Single and paired replacements in a minibinder against a carbonic anhydrase

A phenylalanine near the end of the chain is the lone aromatic residue in a largely acidic site on our target, a carbonic anhydrase from a Candidatus Magasanikbacteria bacterium. The structures and binding changes described here are all computed, and none has been checked by measurement.

Target sequence: MAKQIESALVRCMDYRLTSRVNTWMEEQGIMDMCDIISLAGASQAVVVDVDSPDARCLLRQIRLAKELHGIQTLYLMHHTDCGAYGGHGAFENETQEQEKHIADMHKAKKLIEEQFDTLSVVCVLAVMTSDTDIDFVEQE

Starting binder, 84 residues: VRPYLSADLLRRLARQFRYLGIDYIDAELYYNDKIDRYMYRFYLYDRDGKKRAISRYALYDDPSDYPRYFRLYYRDGKFYFERL

The two are predicted to dock like this:
């Protein structure tokens, strides 16, 4: 029988995230209490086309985490310099890049909350400050 | 008693002071019943008093003597702690 846990995290597949995201999860108190859903661009697929195979897969994983594990919170995490968005070079500056990720996370949050009305969705931006350092910034 | 804040957390907060234009951080101690653990909630304000961000920090030690509220400042590379 599956253990009930508090949350799930949607994050990008980018390898630079693994260690620092685990530290961040410990800081949130959710280490060992959080399902991991990882795919390139994180919630981008839902924003681009909610009916795409990637979006359907992501939404199915969220549904399973809720139905099997009882999650109450979904963390949507995007990171800067994300390959699915073309990296830093796809943007004129850091402000434009961060605003794009924040807007997409909020759009994804609305879409997900519409389908999962009891799920609390929290948007987090992982700002890559170097290859080894990440600032995690929760969005309102 | 000042709460224990890890070196990693303090380093990240210092970058947020410099990177996000943060002037001060207000911290509130609360119990998170979803994870059965005390946490600090940090509210990051710019110099105009606008809240720029919220973050959270789980406590793994005994918080009995920790302040319910405090404020952090960062000036000349040093943190200043003010109990509220």
């Amino acid at each position: 029988m599956a253990k009930q846990i508090e949350s799930a995290l949607v994050r990008c597949m980018d390898y630079r995230l693994t260690s620092r995201v685990n530290t961040w999860m410990e800081e949130q108190g959710i280490m060992d209490m959080c399902d991991i859903i990882s795919l390139a661009g994180a919630s981008q697929a839902v924003v681009v086309d909610v009916d795409s195979p990637d979006a359907r897969c992501l939404l199915r994983q969220i549904r399973l985490a809720k139905e099997l594990h009882g999650i109450q919170t979904l963390y949507l995490m995007h990171h800067t310099d994300c390959g699915a968005y073309g990296g830093h070079g796809a943007f004129e500056n850091e402000t434009q890049e961060q605003e794009k990720h924040i807007a997409d996370m909020h759009k994804a949050k609305k879409l997900i909350e519409e389908q999962f009305d009891t799920l609390s969705v929290v948007c987090v931006l992982a700002v890559m400050t170097s290859d080894t350092d990440i600032d995690f910034v929760e969005q309102e | 008693v000042r709460p224990y804040l890890s070196a990693d957390l303090l380093r990240r907060l210092a970058r947020q002071f410099r990177y996000l234009g943060i002037d001060y951080i207000d911290a509130e101690l609360y119990y998170n019943d979803k994870i059965d653990r005390y946490m600090y909630r940090f509210y990051l304000y710019d110099r105009d008093g606008k809240k720029r961000a919220i973050s959270r920090y789980a406590l793994y030690d005994d918080p009995s003597d920790y302040p319910r509220y405090f404020r952090l400042y960062y000036r000349d590379g040093k943190f200043y702690f003010e109990r509220l």

The binder's first helix faces the target's E27, D133 and D135, while its third strand reaches from the target's E27 to E138 and E140. Each design makes replacements in the best binder so far, called the parent sequence, and is compared with it.

We begin with I35→K + M39→L. The binder's loop residue I35 rests against the target's E6, G29 and M33, and M39, on the second strand, against the target's Q28. The modeled complex suggests that the pair loosens binding. No reliable pose emerges, and neither replacement can be singled out.

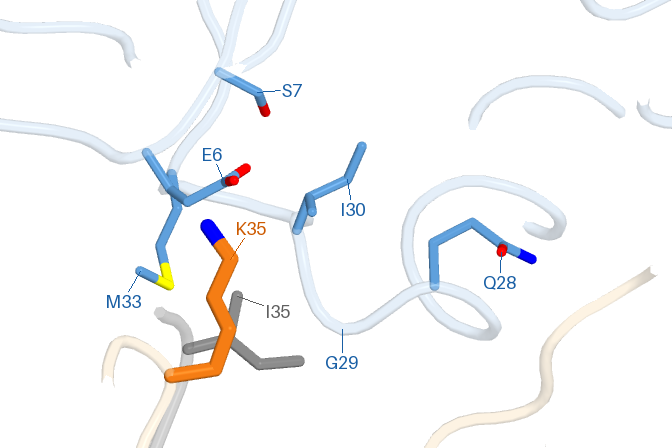
I35→K on the parent's pose near the target's E6, G29 and M33, with the old side chain gray, the new one orange and target residues blue. Here and below, any dashes link polar atoms that lie close in one sampled model; the text follows the consensus of the predictions, so the two can differ.

R12→E changes a first-helix arginine that forms a salt bridge with the target's E27. In a word, the prediction is worse. The pose is uncertain, but putting an acid opposite an acid plausibly turns attraction into repulsion.

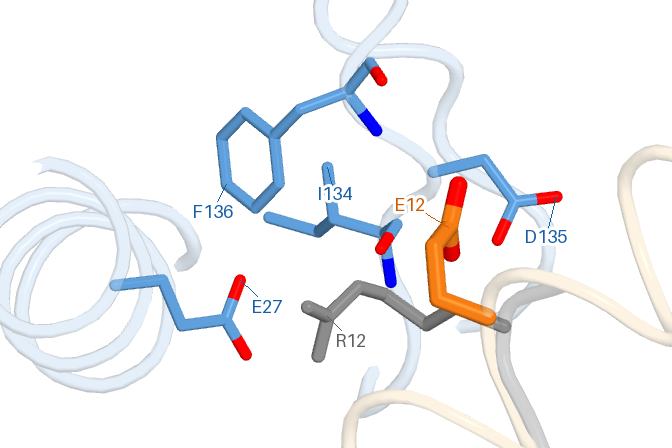
R12→E on the parent's pose, with the target's E27 and D135.

I35→T alone revisits the isoleucine lying against the target's E6, G29 and M33. This variant is predicted to bind less strongly than the parent sequence. It has no dependable pose, though the smaller, more polar threonine may fill that spot less well.

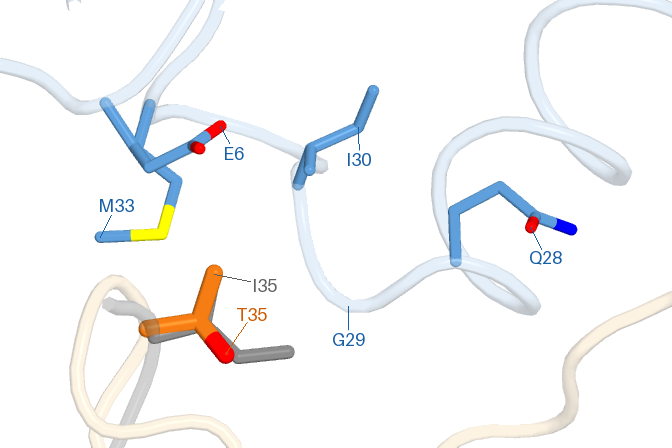
I35→T beside the target's E6, G29 and M33.

S55→R alters a third-strand serine with no lasting target contact. The model suggests looser binding and cannot place the binder with confidence. Evidently an acidic target does not guarantee a reward for added positive charge.

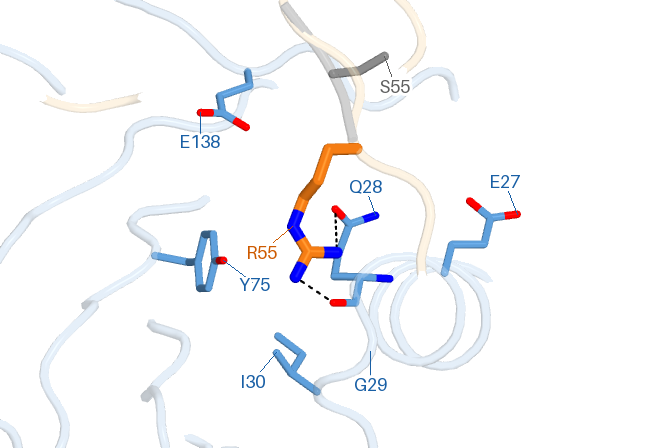
S55→R with the target's E27, Q28 and E138.

R52→L changes another third-strand residue with no lasting target contact. The predicted verdict is far better, and this design becomes the parent sequence. The binder shifts, and L52 forms a backbone-to-backbone hydrogen bond with the target's E140. The binder's R12 trades the target's E27 for D135, its Y19 hydrogen bonds to that same aspartate, and its R15 settles against the target's T129. Since the new bond at position 52 uses only backbone atoms, leucine probably helps indirectly, by favoring a strand position that allows pairing.

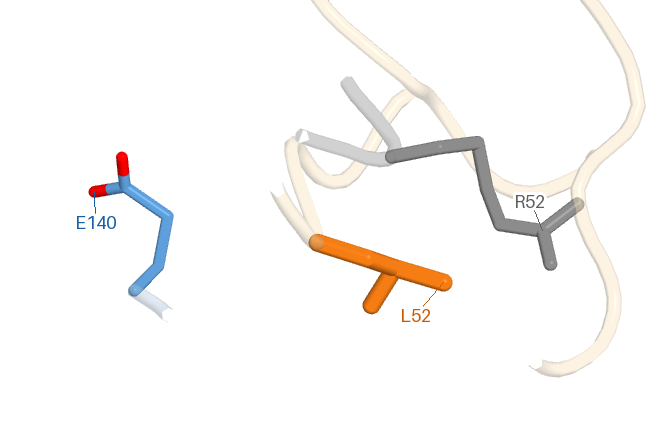
R52→L next to the target's E140.

In L10→K + M39→Q, the helical L10 has no regular target partner, while M39 now lies against the target's E27. This variant appears in the model to bind far less strongly. K10 finds no partner either. Q39 hydrogen bonds to the backbone of the target's E27, but the binder's N32 loses its bond to that backbone, and its Y19 lets go of the target's D135. One new hydrogen bond may be poor compensation for disturbing others.

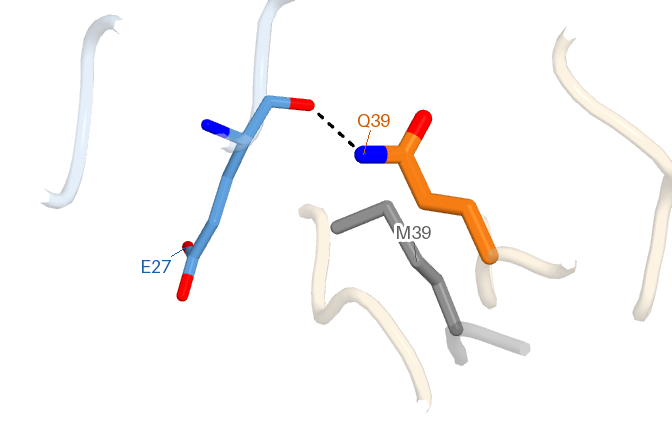
M39→Q beside the target's E27.

N32→K + Y40→A replaces that first-strand asparagine, bonded to the backbone of the target's E27, and a second-strand tyrosine that makes no consistent target contact. Modeling suggests much looser binding, with no trustworthy pose. Losing the hydrogen bond could be responsible, as could removing a ring that may support the binder's fold.

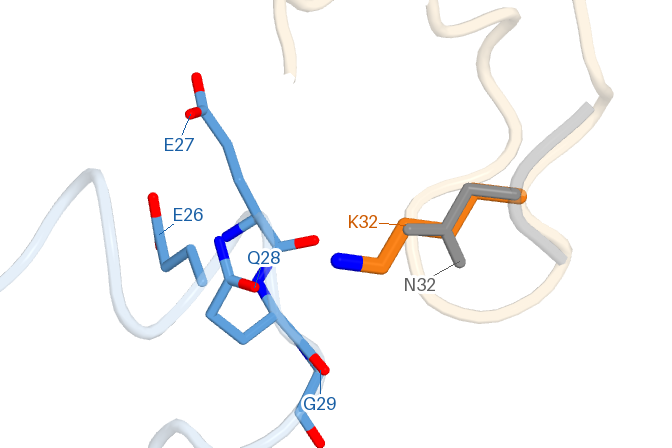
N32→K on the parent's pose, near the target's E26, E27 and Q28.

Next is Y19→N + S55→I. The loop residue Y19 lies across the target's V127, D135 and V137 and hydrogen bonds to D135, while S55 grazes the target's F136 and V137. The one-word prediction is better, and both replacements enter the parent sequence. N19 has no lasting contact, and I55 only brushes the target's F136. The binder shifts again, so that its Q16 hydrogen bonds to the target's D135 and its R12 to the backbone of the target's I134. Removing the tyrosine may let the helix reseat, or isoleucine may steady the strand.

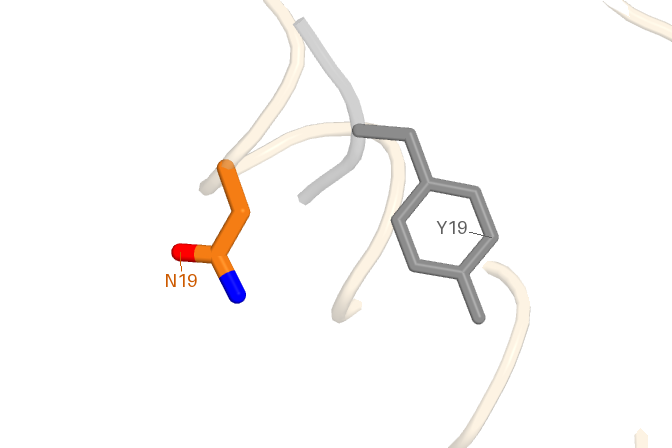
Y19→N, with the old binder laid onto the new pose and no target residue close enough to draw.

M39→H + A53→S changes the methionine, now against the target's Q28, and a third-strand alanine that skims the target's V137 and E138. The variant is expected to bind far less strongly than the parent sequence. Without a reliable pose, the contacts offer no explanation.

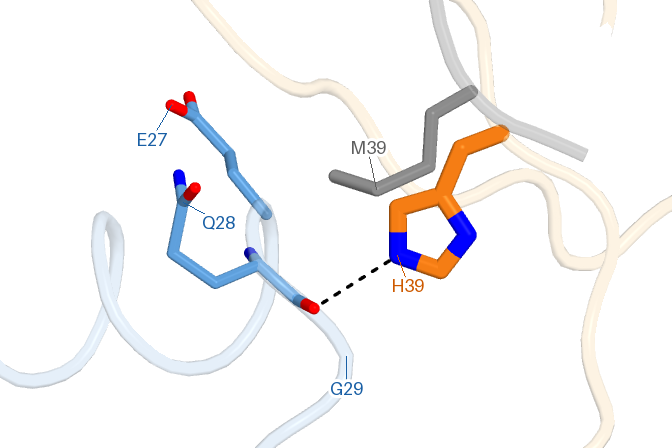
M39→H with the target's E27, Q28 and G29.

R12→Y + I54→T changes two well-connected residues. R12 bridges to the target's D133 and D135 and bonds to the backbone of its I134, while the third-strand I54 pairs backbones with the target's E138 and rests against it. The modeled complex suggests a large loss of binding. Y12 lies against the target's E27 instead, T54 barely reaches the target's E138 and E140, and the binder's R15 and Q16 lose contacts too. The likely cause is that helix and strand both lose an anchor.

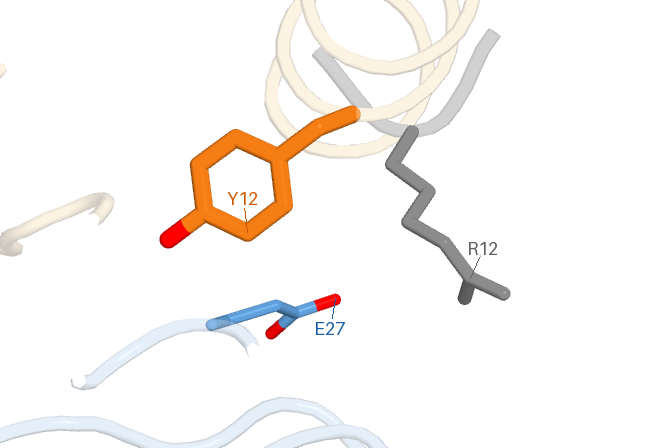
R12→Y near the target's E27, with the old binder laid onto the new pose.

In I55→M + A58→V, I55 just brushes the target's F136, and A58, further along the strand, shares a backbone hydrogen bond with the target's E27. Summed up in a word, the prediction is better, and the pair is carried forward. In a shifted pose, M55 packs against the target's V137 and V58 against its E27. The binder's R18 and K34 gain salt bridges to the target's E94 and E6, respectively, although its R11 and R15 lose theirs to the target's D133. Added nonpolar contact plausibly helps, but the credit cannot be divided.

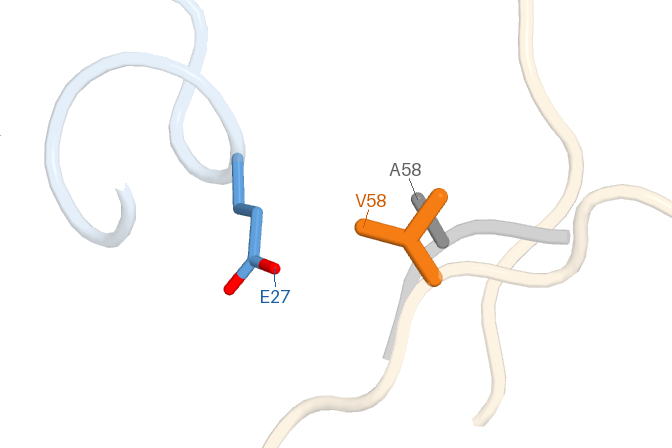
A58→V beside the target's E27, with the old binder laid onto the new pose.

R15→K + V58→I makes two conservative replacements. R15 rests on the target's T129 and bridges to its D135, and V58 sits against the target's E27. This variant is predicted to bind far less strongly. I58 keeps its contact, but K15 loses the bridge and only grazes the target's T129, while the binder's R12, Q16 and R18 each lose a polar interaction. Lysine may be unable to stand in for arginine's broad, flat head, though the larger I58 could also displace the binder.

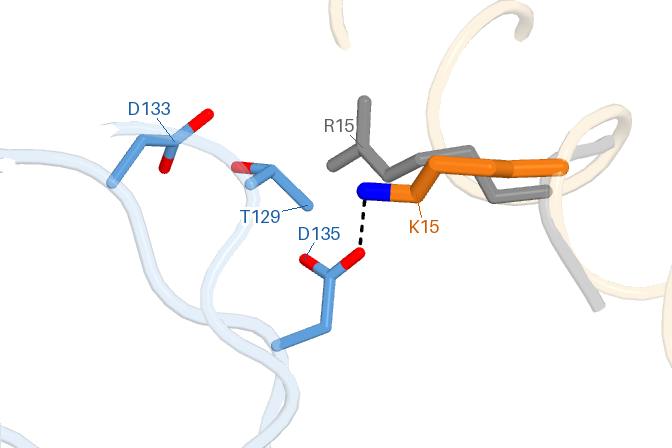
R15→K with the target's T129, D133 and D135.

I35→H changes a residue that now only skims the target's E26, E27 and G29. The model suggests looser binding. H35 hydrogen bonds to the backbone of the target's E26 and G29, and the binder's N19 reaches the target's E94 and Q98, yet its R12 loses the bond to the target's I134. The contacts do not readily explain the result, since the gains look substantial.

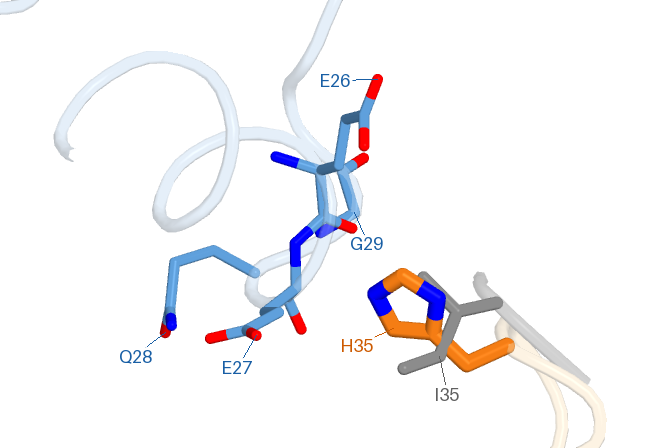
I35→H among the target's E26, E27, Q28 and G29.

D65→K reverses the charge of a loop residue with no regular target contact. In a word, the prediction is neutral, and the parent sequence stays. K65 finds no partner, so the charge is probably too remote to matter.

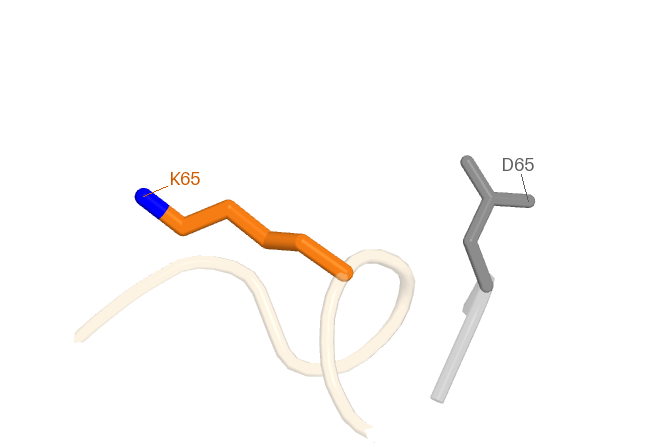
D65→K, with the old binder laid onto the new pose and no target residue within drawing range.

In K34→G + M55→K, the loop residue K34 bridges to the target's E6 and leans on its G29, and M55 covers the target's V137. The variant appears in the model to bind far less strongly. It adopts a different pose, with G34 scarcely reaching the target's E6 and M33, and K55 bonding to the target's D135 and F136 backbone. Those new bonds probably cannot make up for the lost loop anchor and nonpolar contact.

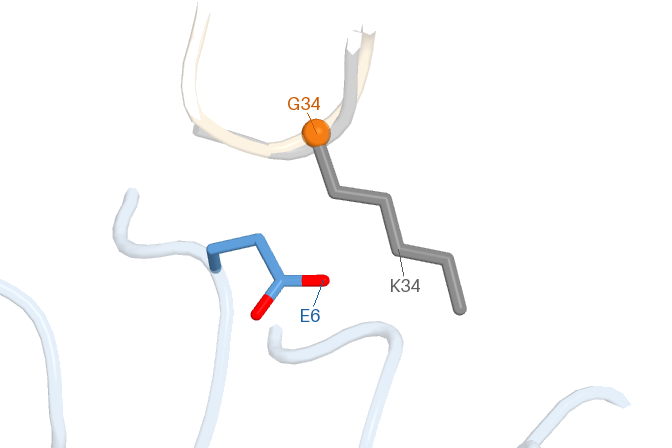
K34→G near the target's E6, with the old binder laid onto the new pose.

L52→I + A53→G changes the leucine paired with the backbone of the target's E140 and the alanine that skims the target's V137 through E140. Modeling suggests looser binding. Both new residues make only glancing contacts, the backbone bond disappears, and the binder's R18 loses the target's E94. Either isoleucine's branching or glycine's flexibility could unsettle the strand pairing.

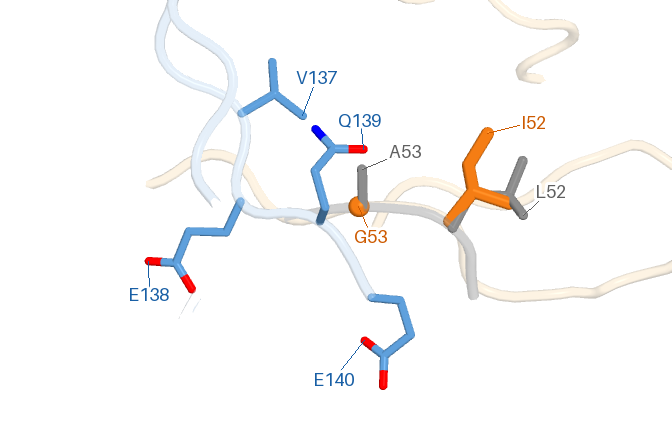
L52→I + A53→G along the target's V137, E138, Q139 and E140.

In M39→L + K51→E, M39 barely reaches the target's E27, and the loop residue K51 lies against the target's E140. The predicted verdict is far worse. L39 has no lasting contact, E51 puts a negative charge beside the target's E140, and the binder's R18 again loses the target's E94. Repulsion is a likely contributor, though the leucine may also cost something.

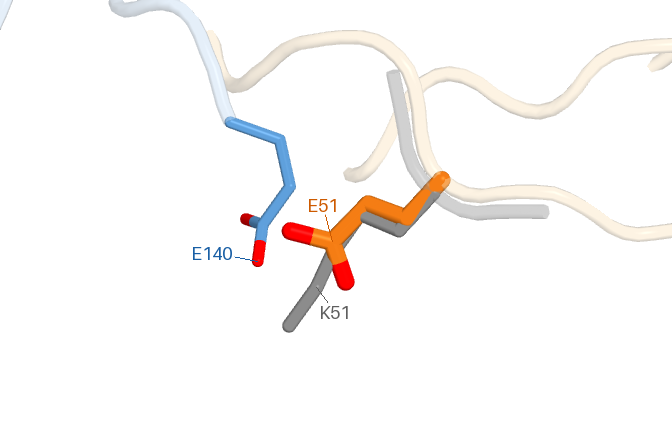
K51→E next to the target's E140.

The best design overall carries Y19→N + R52→L + S55→M + A58→V. It is predicted to bind far better than the starting binder, and its interface is modeled with confidence.

Final binder: VRPYLSADLLRRLARQFRNLGIDYIDAELYYNDKIDRYMYRFYLYDRDGKKLAIMRYVLYDDPSDYPRYFRLYYRDGKFYFERL

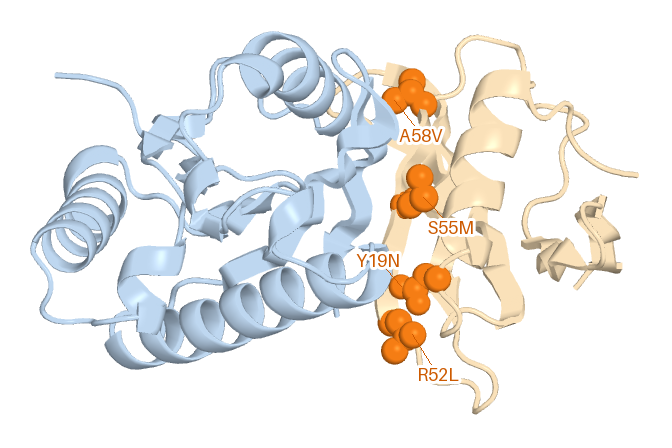
The final complex, with the target pale blue, the binder pale orange and side chains that differ from the start as orange spheres.

For this target, the predictions favor a binder that pairs with the strand near the end of the target's chain and meets the surrounding acids with well-placed basic groups. The binder's L52 and I54 make backbone bonds to the target's E140 and E138, and leucine at 52 is the only gain traced to a single replacement. Nonpolar M55 and V58 suit the target's V137 and E27. On the binder's helix, R12, R15 and Q16 converge on the target's D135, with R12 also holding D133 and R18 reaching E94. The binder's K34, R56 and K51 meet the target's E6, E138 and E140, respectively.

The predictions disfavor an acid at binder position 12, arginine at 55, and threonine or histidine at 35. With less certainty, because they come in pairs, they also argue against an acid at 51, lysine at 15 or 55, glycine at 34 or 53, and replacing M39. Extra charges and hydrogen bonds seem to help only when the existing helix contacts and strand pairing survive.